Fitting a minibinder to the sulfurtransferase TusB

This site on TusB, a protein from Gammaproteobacteria, mixes aromatic and aliphatic side chains with acids, bases and exposed backbone. A binder has to cover the oily parts without stranding a charge or a hydrogen-bonding group away from both water and a partner.

The target sequence is: MILHTVNKPPSHAALSDCLAVMASDDLMLLIEDGVYCLHEVSGDSRVHVLTPDLEARGLWDRLPAELTAVDYAGFVGLCTRVNKIKTWA

The starting binder, 92 residues long, is: PSERERRKLDRKAHKVMRKIIRFLENNLDPDDDDGEKMSEEGKERFLKGMKKYFERFKENMKKEDFEAALEALEEIEELMEEFEEMLEELEQ

Modelled complex:
Amino acid sequence: MILHTVNKPPSHAALSDCLAVMASDDLMLLIEDGVYCLHEVSGDSRVHVLTPDLEARGLWDRLPAELTAVDYAGFVGLCTRVNKIKTWA
Amino acid sequence: PSERERRKLDRKAHKVMRKIIRFLENNLDPDDDDGEKMSEEGKERFLKGMKKYFERFKENMKKEDFEAALEALEEIEELMEEFEEMLEELEQ
Repeated sequence: MILHTVNKPPSHAALSDCLAVMASDDLMLLIEDGVYCLHEVSGDSRVHVLTPDLEARGLWDRLPAELTAVDYAGFVGLCTRVNKIKTWA
Repeated sequence: PSERERRKLDRKAHKVMRKIIRFLENNLDPDDDDGEKMSEEGKERFLKGMKKYFERFKENMKKEDFEAALEALEEIEELMEEFEEMLEELEQ
């Protein structure tokens, strides 16, 4: 069970590479510019989005209902559920 | 001035999160021969402490108690340093 972090926008290969290998019980967290991927992954309940990065980019009111927003404590909560973390940069 | 201090602390919190990601990525690899150096108990205590201090950070930012918010982030950094020292000793 892996927590995947994506910090690049959808124009970068990071998201598509992550999705190609991500298992059904893995988790994804969009951080930094990766939050711009939110529409590309709408409907995927494995995907979480970091609230500070949404707020910094003015995207708070655009979060799809299926995606879960987490703050920094929520980020740590995701870390407790996995045994490996992978960065897709 | 309070907006400037808020932005400074938000940037620090983000840097702390980046350090945690890097730390866990390097030390939570079950396929590595040394990947079990963080016991499940150690991982749980480490992350529980970090979660507690991030909650305290959020609460104090809401109260505009920026000194207490900074202290919460410093506690996370101290906890990471303690774990890094422990892991380095195990690797010696």

All structures here are computer models, and every effect on binding is predicted from them rather than measured.

The binder's first helix lies across the target's I31, L50, Y72 and F75, and its second runs along the target's A73, V76 and T80. A loop between them passes the target's N83 and K84. Each mutant is made from the current lead, initially the starting design, and compared with it.

The first mutant combines K43->L and E55->K in the second helix. K43 hydrogen-bonds to the backbone of the target's V82, and E55 rests against the target's A73. Computed binding stays about level, so neither mutation is kept. Leucine cannot make the hydrogen bond and leaves the interface, while K55 still reaches A73. The bond appears dispensable.

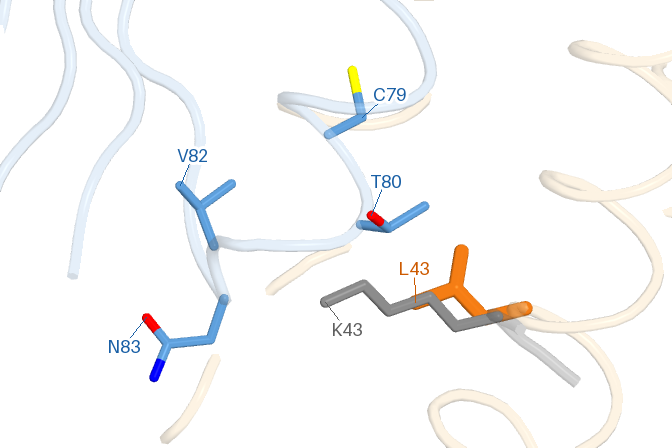
K43->L near the target's V82 and N83, with the old side chain gray, the new one orange and target residues blue. Throughout, dashed lines are the polar contacts of just the one model drawn; some don't hold up in repeat predictions, and the text doesn't count them.

Next come I20->R and L28->N. In the first helix, I20 lies against the target's F75, while L28 in the loop only grazes the target's N83 and K84. The modelled interaction gets far weaker, and the mutant is dropped. It has no reliable docked arrangement, so new contacts cannot be read. Putting a charge into a nonpolar contact is a plausible cause, though the loop mutation may contribute.

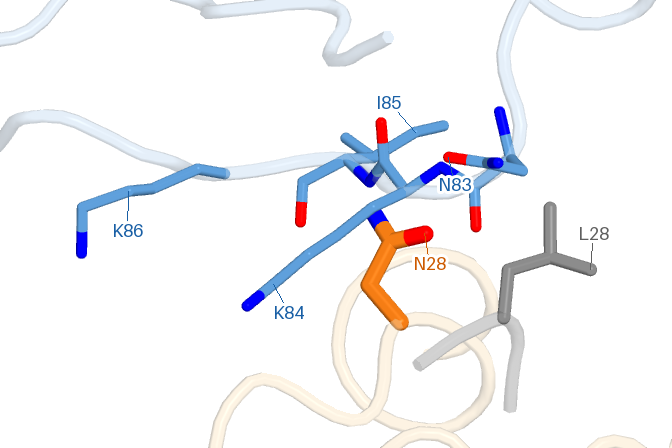
L28->N near the target's N83 and K84, with the mutant overlaid on the earlier pose.

R11->K in the first helix and L90->A in the third replace residues with no lasting hold on the target. Predicted binding is essentially unchanged, and the current lead stays. The new side chains also remain clear of the interface, which fits the result.

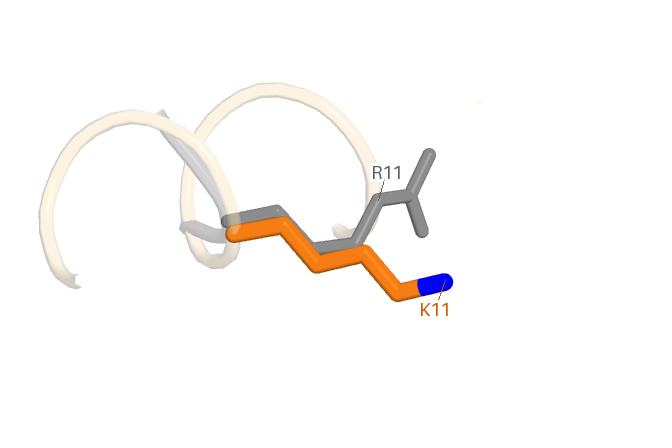
R11->K, with no target residue near enough to draw.

I21->A shortens a first-helix side chain touching the target's F75, and K51->I replaces a second-helix lysine lying over the target's A73 and V76. The pair is expected to bind about as well as the current lead and is not adopted. Alanine still meets F75, and isoleucine keeps V76 while losing A73. Some nonpolar contact survives at both positions, which may be enough.

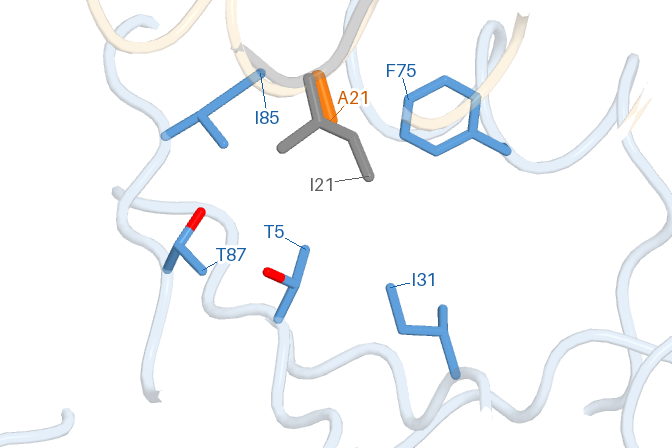
I21->A beside the target's F75, I85 and T87.

Another mutant carries P30->A and L47->M. The loop proline leans on the target's N83 and K84, and L47 in the second helix covers the target's V76, C79 and T80. Computed binding hardly moves, and both are set aside. A30 loses the loop contacts, apparently at little cost. Methionine, flexible and similarly hydrophobic, covers the same patch as leucine.

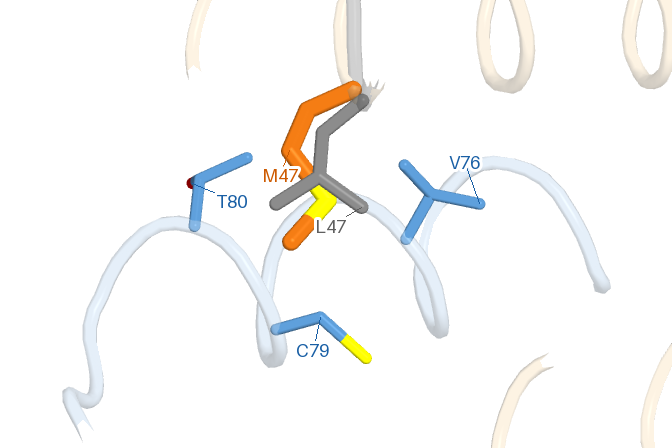
L47->M with the target's V76, C79 and T80.

D29->W removes the loop's salt bridge to the target's K84, and K43->Q replaces the lysine bonded to the target's V82 backbone. The modelled interaction is about as strong as before, so the current lead stands. Tryptophan settles against the target's N83, and glutamine finds no regular partner. Water competes well for exposed polar groups, which may make the original links cheap to lose.

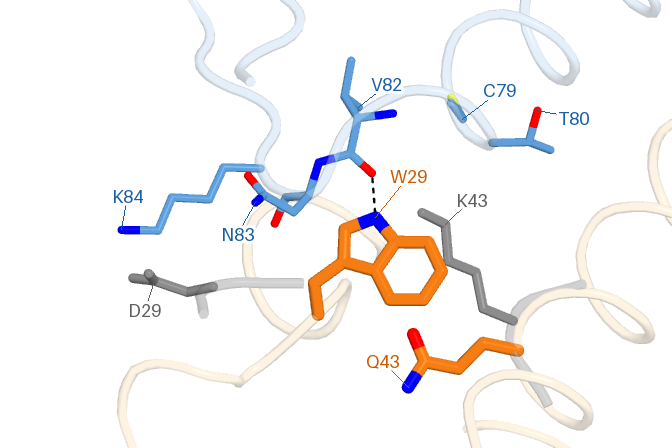
D29->W and K43->Q near the target's V82, N83 and K84, with the old binder overlaid on the new pose.

H14->Y is paired with L47->D. H14, in the first helix, touches the target's E32 and hydrogen-bonds to its D53 and, through a backbone bond, to Y72. L47 covers the target's V76, C79 and T80. Computed binding goes down, and the pair is discarded. Tyrosine hydrogen-bonds to E32 but gives up the other links. Aspartate hydrogen-bonds to T80 but abandons V76 and C79. A carboxylate is costly to strip of water and a poor cover for nonpolar atoms, making D47 a reasonable suspect, although Y14 could share the blame.

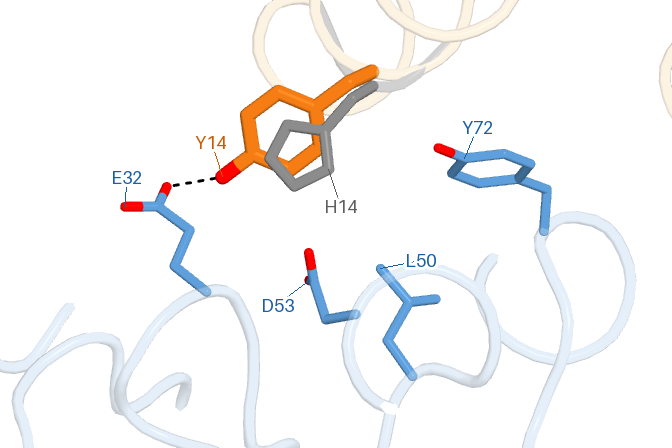
H14->Y among the target's E32, L50, D53 and Y72.

H14->E and R18->S alter the first helix where H14 meets the target's E32, D53 and Y72, and R18 forms a salt bridge with E32. There is no clear change in predicted binding, and neither is retained. E14 sits near the like charge of D53 but pairs with the target's R57, while serine hydrogen-bonds to E32. These new links may offset the losses.

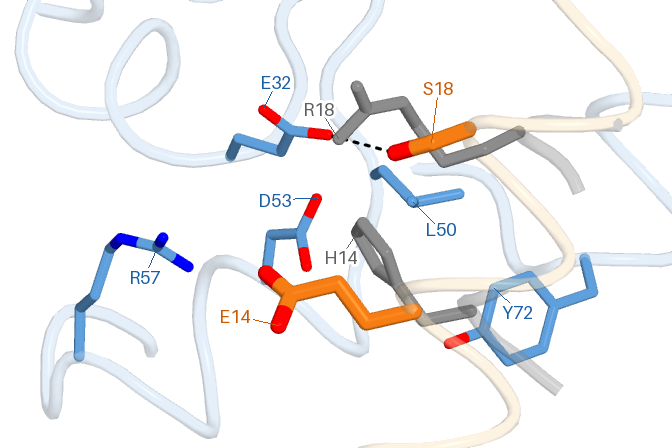
H14->E and R18->S near the target's E32, D53 and R57.

Also in the first helix, A13->E and L24->M replace an alanine against the target's Y72 and a leucine against its C79 and I85. This mutant is expected to be a much weaker binder and is dropped. Glutamate still touches Y72, and methionine keeps leucine's partners and adds the target's F75. The binder's M17 and K51 lose the target's I31 and A73, respectively, but the contacts do not explain so large a fall. An acid near the target's D53 or a poorer methionine fit could be responsible.

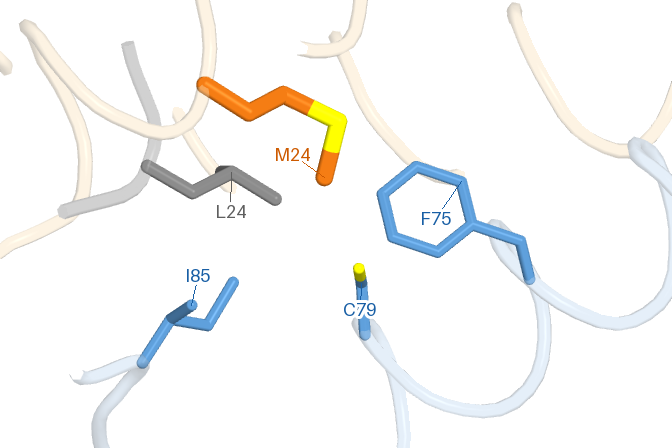
L24->M with the target's F75, C79 and I85.

E25->T comes with K43->T. E25, late in the first helix, touches the target's I85 and hydrogen-bonds to both the side chain and backbone of its T87, while K43 bonds to the target's V82 backbone. Computed binding holds steady, leaving the current lead in place. T25 only brushes I85 and T87, and T43 disengages. Neither set of hydrogen bonds seems essential.

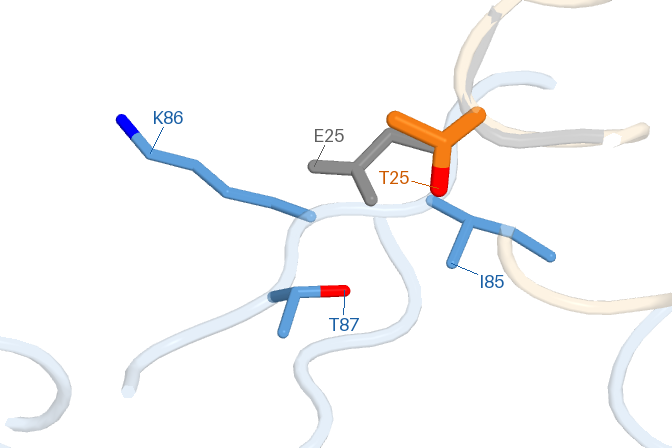
E25->T beside the target's I85, K86 and T87.

M17->L and R18->M change neighbours in the first helix. M17 nestles among the target's I31, L50, Y72 and F75, and R18 pairs with the target's E32. The modelled interaction neither strengthens nor weakens appreciably, and the mutations are left behind. Leucine loses I31, but M18 picks it up while still touching E32. Nonpolar contact may be compensating for the missing salt bridge.

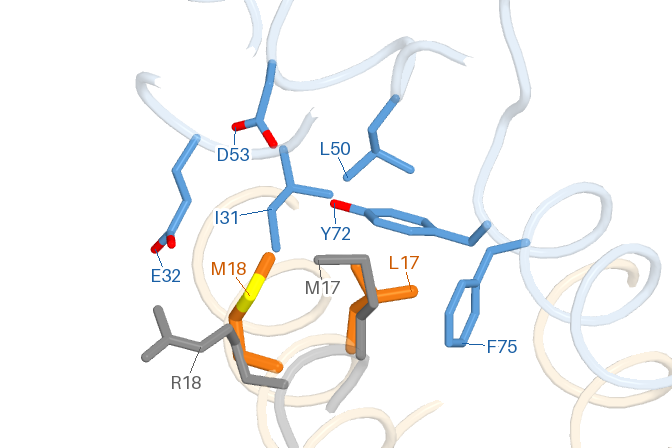
M17->L and R18->M near the target's I31, E32, L50, Y72 and F75.

D29->A and K43->L remove the salt bridge to the target's K84 and the hydrogen bond to its V82 backbone. Predicted binding is much the same, so nothing is carried forward. Alanine just skims the target's N83, L43 stays off the target, and the binder's L28 moves against K84. This edge again appears forgiving.

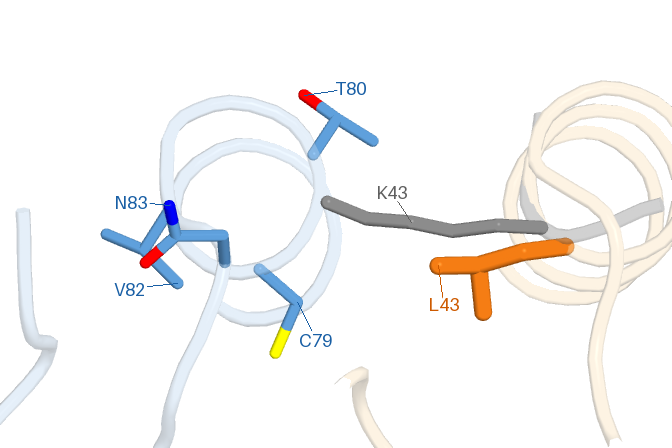
K43->L near the target's C79, T80, V82 and N83.

With R18->W and E25->Q, the residues replaced are the partner of the target's E32 and the glutamate bonded to its T87. The mutant is expected to bind comparably and is not taken up. Tryptophan spreads over the target's I31, E32 and T87 and hydrogen-bonds to E32, while glutamine bonds to the target's I85 backbone. There is room for a large ring here, but the exchanges seem to balance.

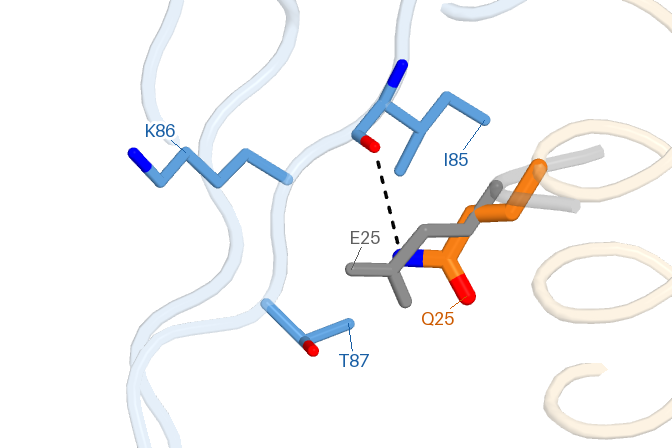
E25->Q beside the target's I85, K86 and T87.

A13->R and H14->V replace the alanine against the target's Y72 and the histidine linked to its E32, D53 and Y72. Computed binding remains similar, and the current lead is unchanged. Arginine lies along the target's P52 and Y72 and forms a salt bridge with D53, while valine keeps only E32. A long side chain can therefore fit at binder position 13, at least beside valine, suggesting that any trouble with glutamate comes from charge more than size.

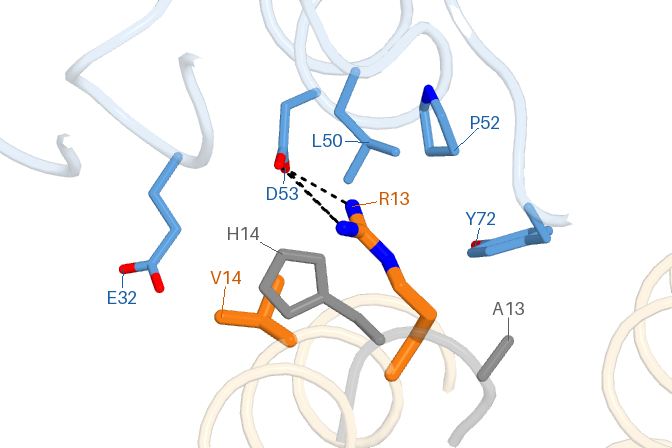
A13->R and H14->V near the target's E32, P52, D53 and Y72.

M17->F and M50->A replace a methionine in each contacting helix. M17 sits among the target's I31, L50, Y72 and F75, and M50 touches the target's V76. The modelled interaction gets stronger, and this mutant becomes the current lead. Phenylalanine keeps all of methionine's partners and also reaches the target's L29, while alanine still meets V76. The binder's H14 loses its backbone hydrogen bond with Y72. A rigid ring probably fills this hydrophobic hollow more fully, and the smaller A50 may give it room, but the two effects cannot be separated.

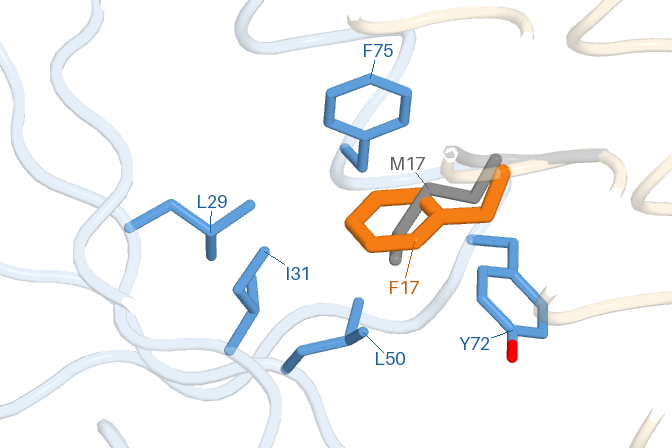
M17->F among the target's L29, I31, L50, Y72 and F75.

On this background, L47->D and K51->R change the second-helix residues covering the target's V76, C79 and T80, and its A73 and V76, respectively. Computed binding goes down, so both are rejected. Aspartate touches V76 and T80 but loses C79, and arginine keeps only A73. The binder's E55 also comes near the like-charged D71 of the target. Both mutants containing D47 are predicted to bind more weakly, whereas the one with M47 is not, which points toward a hydrophobic preference without proving it.

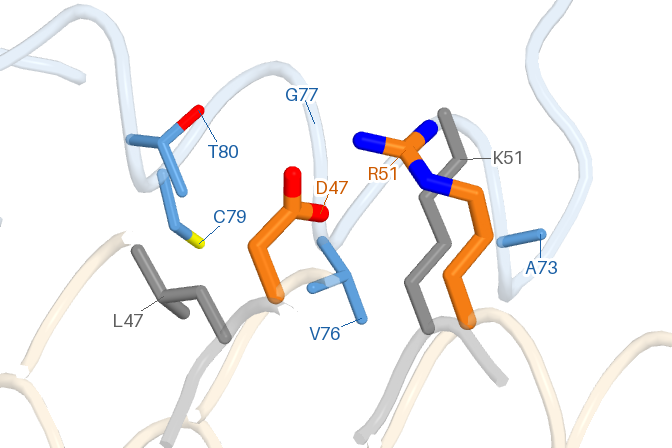
L47->D and K51->R along the target's A73, V76, C79 and T80.

K8->R in the first helix and E91->A in the third involve residues with no persistent target contact. The result is expected to be a stronger binder, and it becomes the current lead. Neither replacement engages the target, and the binder's E55 slips off the target's A73, so contacts do not account for the gain. An effect on helix stability or overall charge is possible.

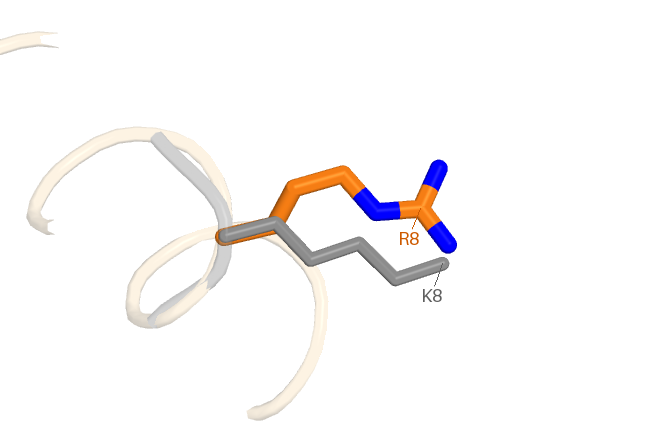
K8->R, with no target residue close enough to show.

G49->L and F57->W alter second-helix positions that do not regularly meet the target. Predicted binding shows little response, and neither is kept. Leucine stays clear of the interface, while tryptophan reaches the target's Y72. An added aromatic contact does not necessarily bring a computed gain.

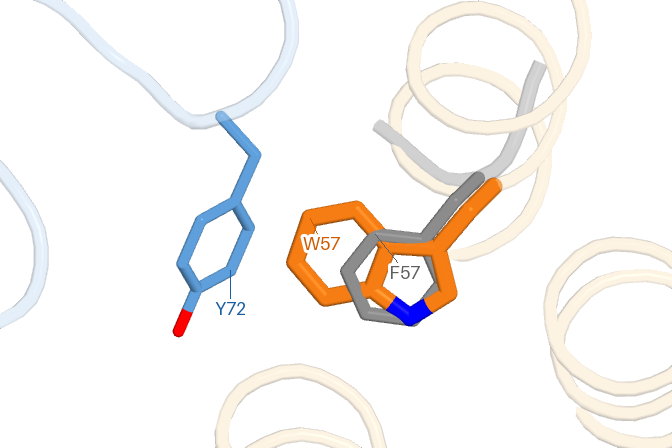
F57->W beside the target's Y72.

K15->R replaces a first-helix lysine that makes no sustained target contact, and D29->A replaces a loop residue that by now only grazes the target's N83 and K84. The modelled interaction is about the same, and the current lead stays. R15 remains unengaged and A29 lightly touches N83, so little changes at the interface.

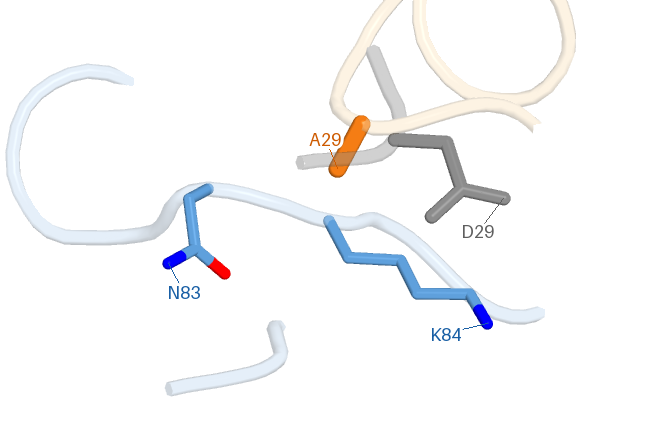
D29->A near the target's N83 and K84.

The best design overall carries K8->R, M17->F, M50->A and E91->A. It is predicted to bind more strongly than the starting design, with a confidently modelled interface.

Its sequence is: PSERERRRLDRKAHKVFRKIIRFLENNLDPDDDDGEKMSEEGKERFLKGAKKYFERFKENMKKEDFEAALEALEEIEELMEEFEEMLEELAQ

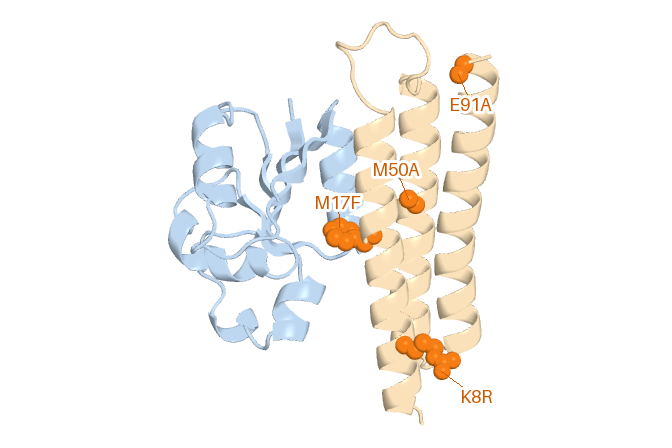
The whole final complex, with the target pale blue, the binder pale orange and side chains that differ from the start as orange spheres.

For this target, the predictions favor a hydrophobic centre. Binder position 17 faces the target's L29, I31, L50, Y72 and F75, and does best as phenylalanine, tested together with alanine at 50. The binder's I20 and I21 cover the target's F75, though alanine is tolerated at 21, and its L24 covers the target's C79 and I85. In the second helix, leucine or methionine at 47 suits the target's V76, C79 and T80, while the unmutated F54 spans the target's Y72, A73 and V76.

The polar rim appears more permissive. Binder positions 14, 18, 25, 29 and 43 can each lose or exchange hydrogen bonds or salt bridges with little predicted effect. The models argue against new charges on the nonpolar face, especially aspartate at binder position 47, and more tentatively arginine at 20 and glutamate at 13. Each was tested only alongside another mutation, so the firmest preference is the broad one: keep the target's hydrophobic surface covered by well-fitting nonpolar side chains.